The target is a bacterial esterase.

Target sequence: MIIYIHGFASSGQGAKATLFREYFSSQGVAFIAPSLSNVPSLAIDTLEQLIESYIKSHKGKVSLMGSSLGGFYSIYLSQKYNLKAVLINPSIFPYDTLSRVPSPMTNFYDGSSFEWREEHYEALREYEVADVNAENFMLLLQTGDESLDYRHAAQKFTDATLDIEEGGNHSYQGIERQFKNIENFLL

Starting minibinder sequence: MTEDERKFFIFYVYDQLDDIEEQVEERARENGGMDSREVVREFAREFVRRFFGSEDEEMVELLLRILGF

The two are predicted to dock like this:
């Protein structure tokens, strides 16, 4: 079972989640991409309940995938539940990055307006993990990421499986090239 | 546009770039022409207005650049 964790102000119905769903479905692999609250504590609560339920039914064969903010959530959840995770251009310091978000903000996928306050982005600090179990992580980084400095992730995960591609961007250009590598790492 | 606004705009757009590109392709197709800079500029103005509540032409030009126009 793979759980895909989407980024800020997005949903589990986006293009990237759809691409992964189609690939893993074609491989006979159970895959979900839950659409999460914009509020971090509610997003984490949802993910914890899903993970705990699926660990019980899949005997600990749950794996994570996350991009951007979903990557940050994946780090926390991987450490809490001892799960393998693939991180795609992950956010390492989202409480700094997302402090610049205007309020109200609009969720891209459904057009809904939501408030984004200091209490929300500061709450992200509660999920920060200082010491990671590097064996559980594969990182897919592109050096052309204009939004997040890839070196923050590379430095935090020095001993993990690092795939650093020259060029690209924050959306991770050409993620399809990594499908087999992701499958081999998680399954 | 302030520096903080620029950084967030770039982040927001790239985090969802694949979805934005699909919408642009659909808009171009509906107007009988692909790769029309003016069609994409009108899309960009609507995007900036809808998601940022703004008429800022710097944001419009930045989105065009990110989209390759």
């Amino acid at each position: 079972m793979i759980i895909y964790i989407h980024g800020f102000a997005s949903s589990g119905q986006g293009a990237k989640a759809t691409l992964f769903r189609e690939y893993f479905s074609s491989q006979g692999v159970a895959f979900i991409a839950p659409s999460l609250s914009n509020v971090p504590s509610l997003a984490i609560d949802t993910l914890e309940q899903l993970i705990e339920s699926y660990i019980k039914s899949h005997k600990g064969k749950v794996s994570l995938m996350g991009s951007s903010l979903g990557g940050f959530y994946s780090i926390y959840l991987s450490q809490k539940y001892n799960l393998k995770a693939v991180l795609i251009n992950p956010s390492i310091f989202p409480y700094d990055t997302l402090s610049r978000v205007p309020s109200p903000m609009t969720n891209f996928y459904d057009g809904s307006s939501f408030e984004w306050r200091e209490e929300h982005y500061e709450a992200l600090r509660e999920y920060e993990v200082a010491d990671v179990n590097a064996e559980n992580f594969m990182l897919l980084l592109q050096t052309g990421d204009e939004s997040l400095d890839y070196r923050h992730a590379a430095q935090k995960f020095t001993d993990a499986t690092l795939d650093i591609e020259e060029g690209g961007n924050h959306s991770y250009q050409g993620i399809e090239r990594q499908f087999k590598n992701i499958e081999n790492f998680l399954l | 546009m302030t520096e903080d606004e620029r950084k967030f705009f770039i982040f927001y757009v790239y985090d969802q770039l694949d979805d934005i590109e699909e919408q642009v392709e659909e808009r171009a197709r509906e107007n009988g022409g692909m790769d029309s800079r003016e069609v994409v500029r009108e899309f960009a103005r609507e995007f900036v207005r809808r998601f940022f509540g703004s008429e800022d032409e710097e944001m419009v030009e930045l989105l065009l650049r990110i989209l390759g126009f």

All structures and effects on binding described here are computed predictions, not measurements.

Trial 1 introduces p.Asp18Arg and p.Asp19Asn into the starting binder, and the pair is predicted to be severely damaging. Originally, binder Asp18 forms a salt bridge with target Lys16, while Asp19 lies against target Gly14, Ala15 and Phe108 and hydrogen-bonds to the Ala15 backbone. The mutant cannot be placed reliably. Repulsion between arginine and Lys16 is plausible, but the two effects cannot be separated. The starting design remains the current lead.

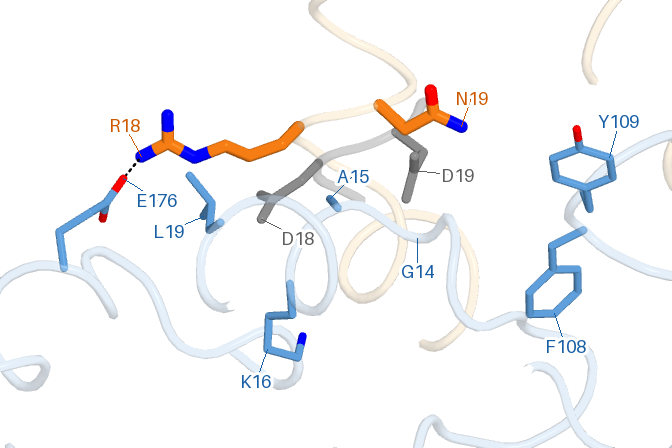
Binder mutations p.Asp18Arg and p.Asp19Asn near target Ala15, Lys16 and Phe108, with old side chains gray, new ones orange and target residues blue. In every panel, a dashed line is a polar contact in that particular model; the discussion ignores those that don't recur across predictions.

Trial 2, with p.Asp15Leu and p.Ile20Trp, comes out far behind in the prediction. Binder Asp15 normally hydrogen-bonds to target Ser68 and His170, and binder Ile20 rests on target Phe108. Leucine cannot form those bonds and tryptophan may be too bulky, although no dependable complex emerges to check either idea.

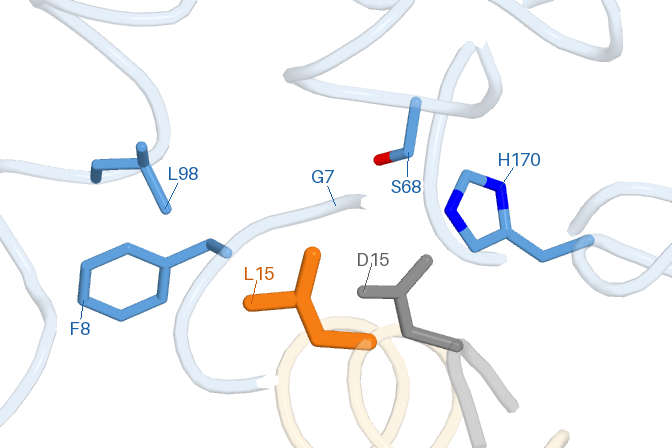
Mutation p.Asp15Leu beside target Ser68 and His170.

In trial 3, p.Tyr14Leu and p.Gln16Trp are strongly disfavored by the calculation. In the current lead, Tyr14 contacts target Asn169 and His170, and Gln16 meets target Phe108. How the mutant would dock is uncertain, so either the missing ring at position 14 or the added bulk at 16 could be responsible.

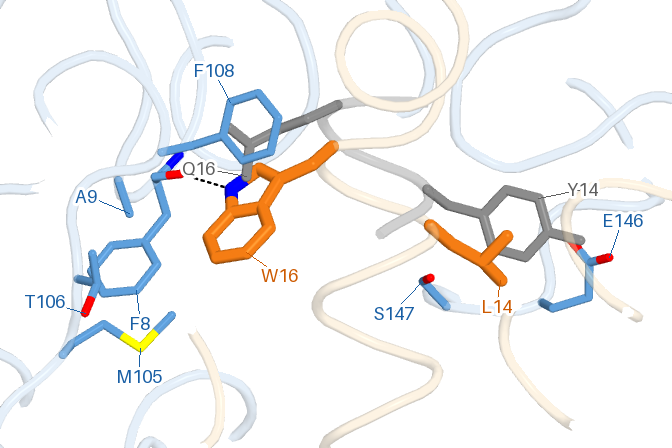
Mutations p.Tyr14Leu and p.Gln16Trp with target Ala9, Phe108 and Glu146.

Trial 4 combines p.Phe11Leu with p.Glu22Tyr and is predicted to be tolerated. Binder Phe11 sits among target Thr97, Leu98, Ser147, Leu148 and His170, and the smaller leucine no longer reaches Thr97 or Leu98. Binder Glu22 only grazes target Ala15, and its replacement finds no lasting partner. Binder Asp15 also stops packing against His170. These contacts seem dispensable, but without a gain the current lead is kept.

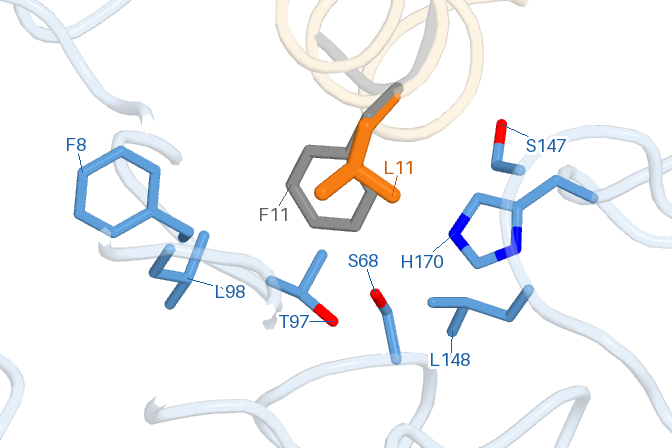
Mutation p.Phe11Leu among target Thr97, Leu98, Ser147, Leu148 and His170.

With p.Phe8Ser and p.Leu17Val in trial 5, the modelled interface deteriorates sharply. The binder's Phe8 covers a nonpolar patch formed by the target's own Phe8, Val101, Pro102 and Met105, whereas serine reaches only Val101. Binder Tyr12 also loses its packing against target Phe108. Position 17 is marginal before and after, so the small polar residue at position 8 is the likelier cause.

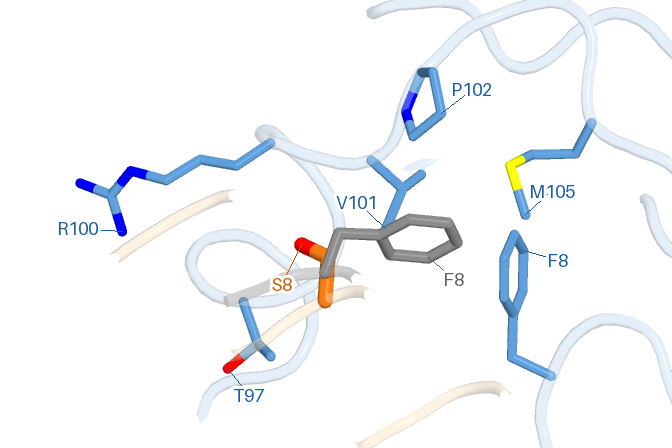
Binder mutation p.Phe8Ser facing target Phe8, Val101, Pro102 and Met105.

Trial 6 makes p.Leu17Thr and p.Asp19Leu, which are expected to reduce affinity greatly. Binder Leu17 merely brushes target Asn169 and Ser171, but leucine at position 19 cannot reproduce aspartate's hydrogen bonding to the target Ala15 backbone. That may contribute, though the mutant complex is too uncertain to show it.

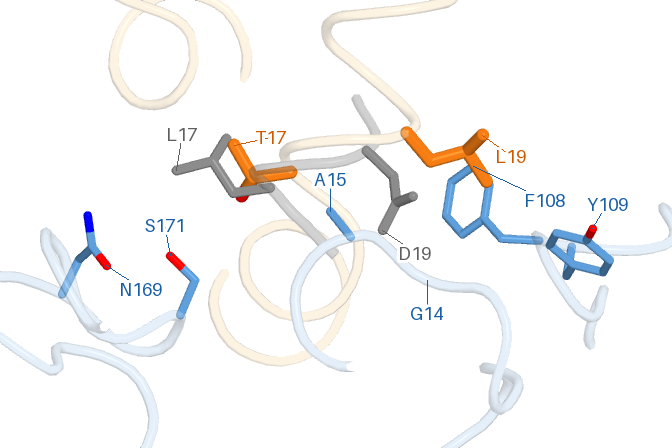
Mutations p.Leu17Thr and p.Asp19Leu near target Ala15, Phe108, Asn169 and Ser171.

Trial 7 pairs p.Asp15His with p.Leu17Ser and falls far behind in the prediction. Binder His15 touches target Gly7 and His170 but lacks aspartate's hydrogen bonds to Ser68 and His170. A new bond from binder Ser17 to target Ser171 does not rescue the design. Taken with trial 2, this suggests that position 15 needs a compact hydrogen-bond acceptor, and that simply filling the space is insufficient.

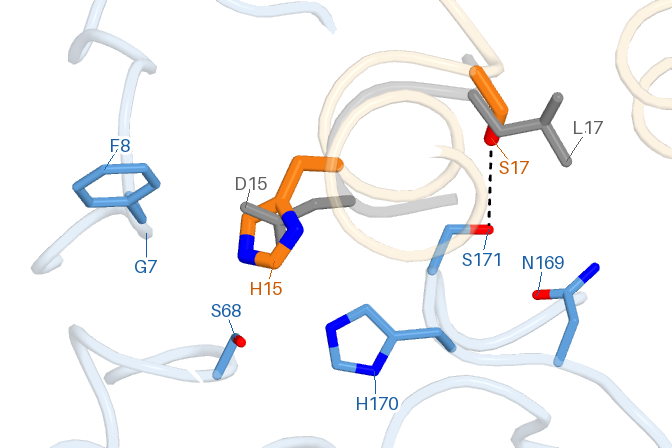
Mutations p.Asp15His and p.Leu17Ser with target Gly7, Ser68, His170 and Ser171.

In trial 8, p.Asp4Glu and p.Tyr12Val are predicted to be damaging. Binder Glu4 preserves the salt bridge to target Arg100, though not the accompanying packing. The larger change is at binder Tyr12, which lies against target Met105 and Phe108 and hydrogen-bonds to the backbone of Thr106 and Phe108. Valine is short, has no hydroxyl and scarcely reaches Met105, which probably accounts for the decline.

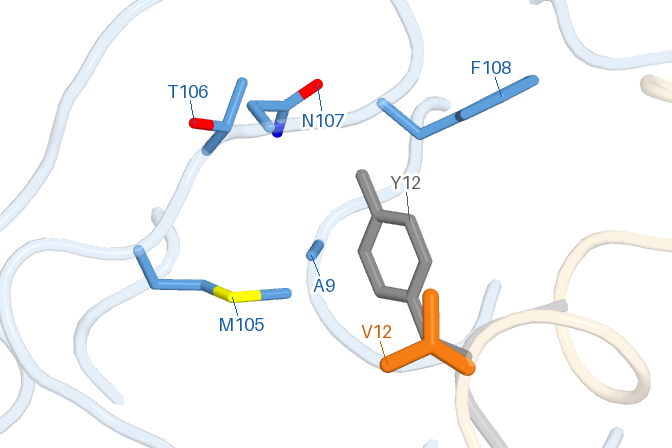
Mutation p.Tyr12Val beside target Met105, Thr106 and Phe108.

Trial 9 tests p.Ile20Leu and p.Phe51Asn, and the calculation disfavors them. Binder Leu20 keeps isoleucine's contact with target Phe108. On the binder's second helix, however, Phe51 leans on target Thr106 and Phe108, while asparagine only skims Thr106. Binder Tyr12 loses its Phe108 packing too, suggesting that this target ring benefits from a shared nonpolar cover.

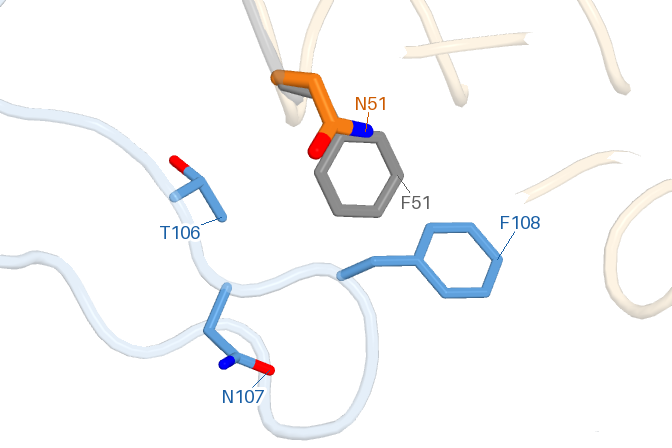
Mutation p.Phe51Asn near target Thr106, Asn107 and Phe108.

Trial 10, carrying p.Lys7Arg and p.Phe11Leu, comes out about level in the prediction. Binder Lys7 lies against the similarly charged target Arg100, whereas arginine leaves it and lightly touches Ser147. Binder Leu11 contacts target Ser147 and His170, with a backbone hydrogen bond to Ser147, but gives up the ring's other partners. Shrinking position 11 again appears to cost little, and neither mutation is retained.

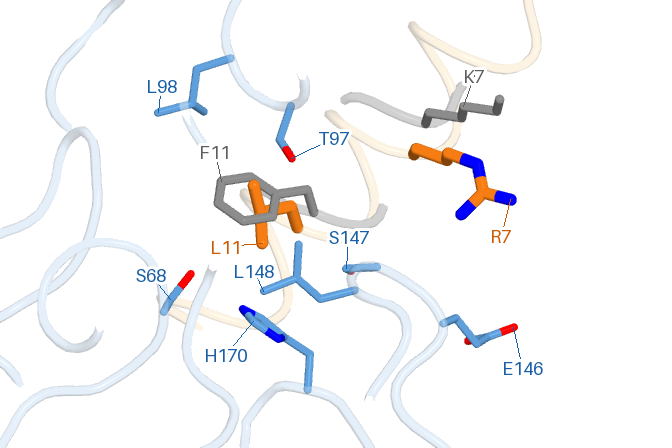
Mutations p.Lys7Arg and p.Phe11Leu with target Leu98, Ser147 and His170.

In trial 11, p.Phe11Ala and p.Asp19Arg are expected to leave affinity roughly unchanged. Binder Ala11 retains only target His170. Binder Arg19 loses the bond to the target Ala15 backbone and lies along Phe108 and Tyr109. New contacts elsewhere, including a salt bridge from binder Arg6 to target Glu146, may compensate. Neither the Phe11 ring nor Asp19 is indispensable in this combination, but the current lead stays.

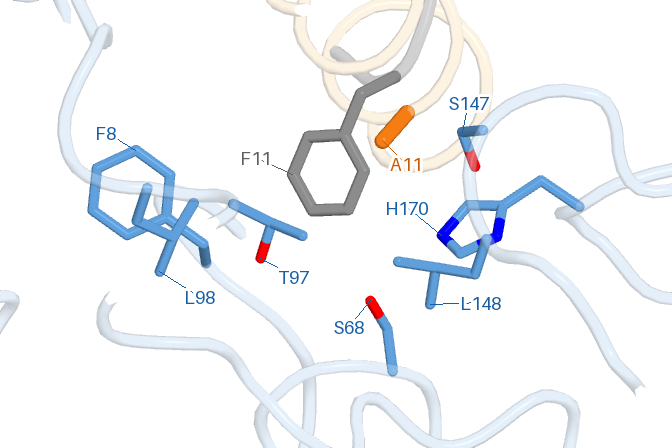
Mutation p.Phe11Ala among target Thr97, Leu98, Leu148 and His170.

Trial 12 brings p.Tyr12Thr and p.Glu22Trp, and the modelled interface deteriorates greatly. Binder Trp22 turns a marginal position into one that contacts target Gly14, Ala15 and Thr18. Binder Thr12, however, holds none of tyrosine's contacts, and the salt bridge from binder Asp4 to target Arg100 disappears. Extra packing at the edge apparently cannot replace these interactions.

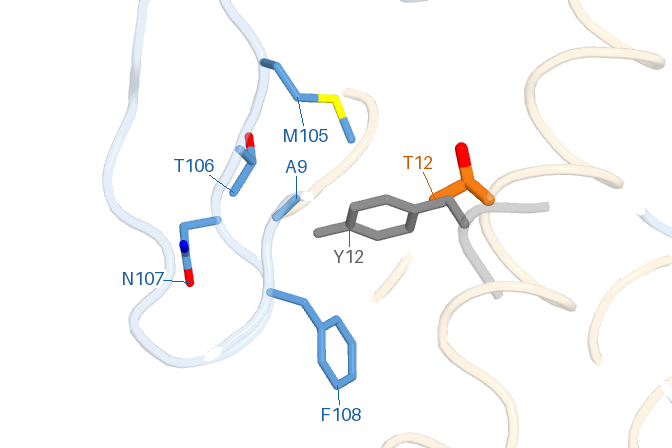
Mutation p.Tyr12Thr beside target Met105, Thr106 and Phe108.

In trial 13, p.Phe8Ile and p.Phe11Tyr are predicted to be advantageous. Binder Tyr11 stays against target Thr97, Leu98, Ser147 and Leu148, exchanges His170 for target Phe8, and adds a hydrogen bond to Ser68. Binder Ile8 covers less than phenylalanine did but, unlike serine, remains nonpolar, contacting target Arg100 and Val101. Binder Phe52 also gains contact with target Met105. The tyrosine hydroxyl is an attractive explanation, although neither mutation is tested alone. Both are carried forward in the current lead.

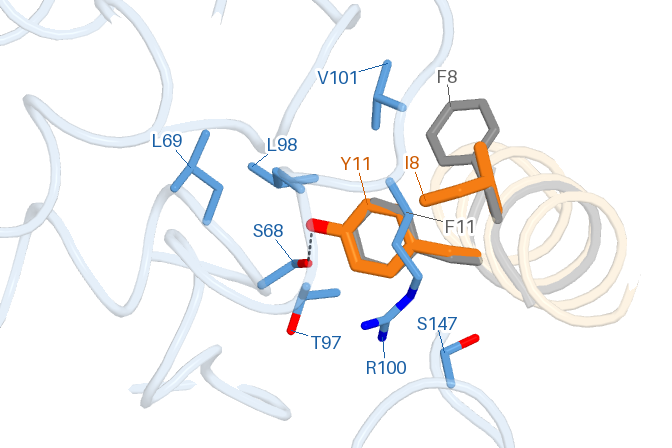
Mutations p.Phe8Ile and p.Phe11Tyr with target Ser68, Leu98, Arg100 and Val101.

Trial 14 adds p.Asp4Gln and p.Phe52Leu to this design and comes out far behind in the prediction. Neutral binder Gln4 still touches target Arg100 but trades the salt bridge for a hydrogen bond to the Thr97 backbone. Binder Leu52 loses target Met105, and binder Phe51 shifts onto that residue, away from Thr106 and Phe108. Both lost charge pairing and disturbed packing may matter.

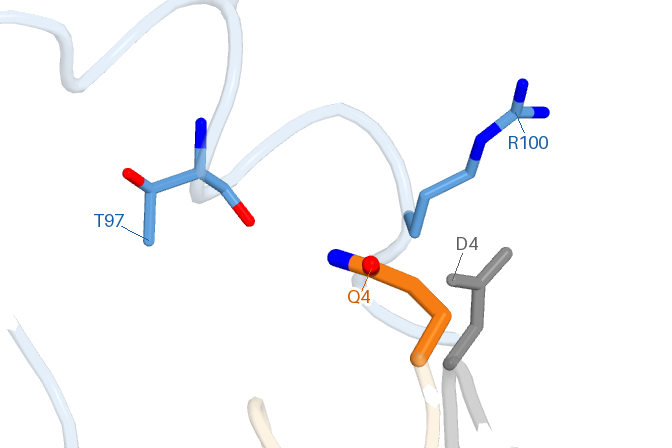
Mutation p.Asp4Gln near target Thr97 and Arg100.

In trial 15, p.Asp4Glu and p.Phe51Thr are expected to reduce affinity. Binder Glu4 maintains both the packing and the salt bridge with target Arg100. Binder Thr51 has only glancing contact with target Met105 and Thr106 and none with Phe108. As in trial 9, removal of the ring at position 51 is the more likely cause.

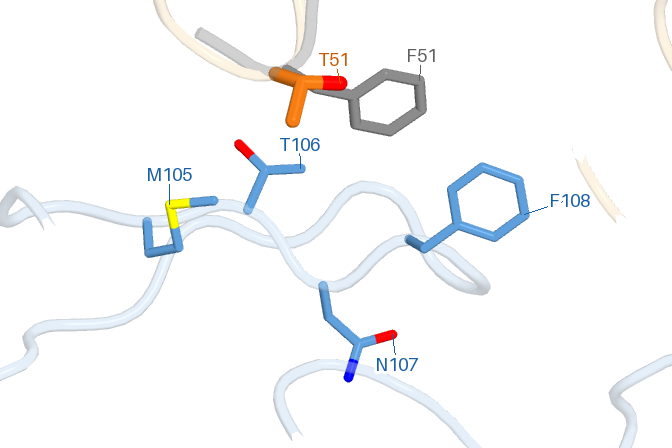
Mutation p.Phe51Thr beside target Met105, Thr106 and Phe108.

Trial 16 combines p.Tyr12Trp and p.Leu17Gln, which the calculation strongly disfavors. In the current lead, Tyr12 fits against target Ala9, Met105 and Phe108 while bonding to the nearby backbone, and Leu17 is peripheral. No trustworthy arrangement is found for the mutant. Tryptophan is larger and lacks the hydroxyl, so aromatic character alone may not suffice at position 12.

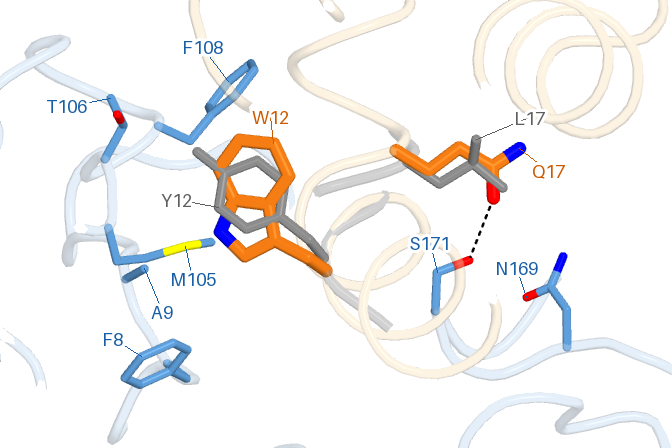
Mutations p.Tyr12Trp and p.Leu17Gln with target Met105, Phe108, Asn169 and Ser171.

With p.Gln16His and p.Ala28Ile in trial 17, the modelled interface improves. Binder Gln16 lies against target Phe108 and Tyr109 in the current lead. Histidine keeps Phe108, touches target Ser10, and hydrogen-bonds to Ser10 and the Ala9 backbone. Its compact polar ring seems to suit a space where tryptophan may have been too large. Binder position 28 has no stable target contact before or after, though an indirect contribution cannot be excluded. Both mutations join the current lead.

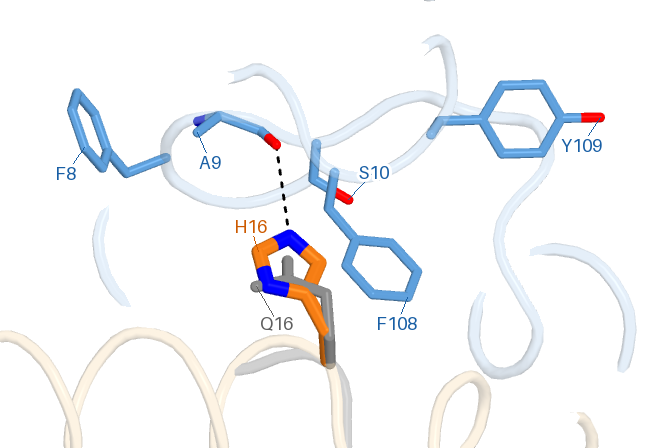
Mutation p.Gln16His among target Ala9, Ser10, Phe108 and Tyr109.

Trial 18 introduces p.Asp19Thr and p.Gln23Met, a pair predicted to be highly damaging. Binder Thr19 keeps the bond to the target Ala15 backbone and the Phe108 contact, but loses the negative charge and the packing against Gly14 and Ala15. Binder position 23 hardly reaches Phe108 with either side chain. These modest changes do not readily explain so large a drop, and the current lead stands.

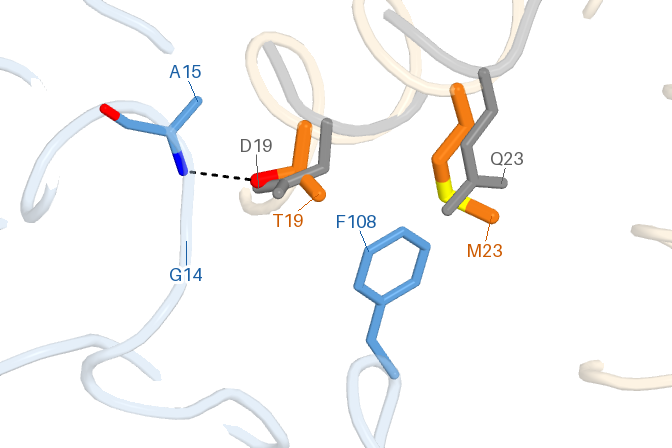
Mutations p.Asp19Thr and p.Gln23Met near target Gly14, Ala15 and Phe108.

The best design overall is that of trial 17, carrying p.Phe8Ile, p.Phe11Tyr, p.Gln16His and p.Ala28Ile. It comes out far ahead of the start in the prediction, and its interface is modelled with confidence.

Final sequence: MTEDERKIFIYYVYDHLDDIEEQVEERIRENGGMDSREVVREFAREFVRRFFGSEDEEMVELLLRILGF

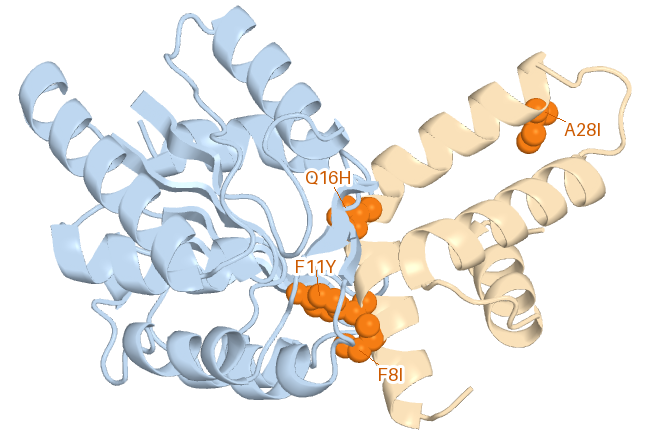
The whole final complex, with the target pale blue, the binder pale orange and the side chains that differ from the start as orange spheres.

Against this target, the predictions favor a first helix that combines packing with well-placed hydrogen bonds. Binder Asp15 supplies a compact acceptor for target Ser68 and His170, and binder Tyr12 provides both a ring and a hydroxyl for the target stretch from Met105 to Phe108. Binder Tyr11 and His16, each introduced with a second mutation, extend the bonding to target Ser68, Ala9 and Ser10, although position 11 also tolerates smaller nonpolar residues.

Around this center, the calculations favor a nonpolar residue at binder position 8 near target Val101, aromatic rings at 51 and 52 over target Thr106, Phe108 and Met105, and acidic residues at 4 and 18 opposite target Arg100 and Lys16. Binder Ile20 and Phe47 complete the cover of Phe108. Aspartate is the safest choice at binder position 19, though arginine is tolerated in one combination.

The predictions argue against replacing binder Tyr12 or Asp15, putting small polar residues at 8 or 51, and giving up central contacts for peripheral ones at 17 or 22. Because every trial changes two residues, these preferences remain inferences about individual positions.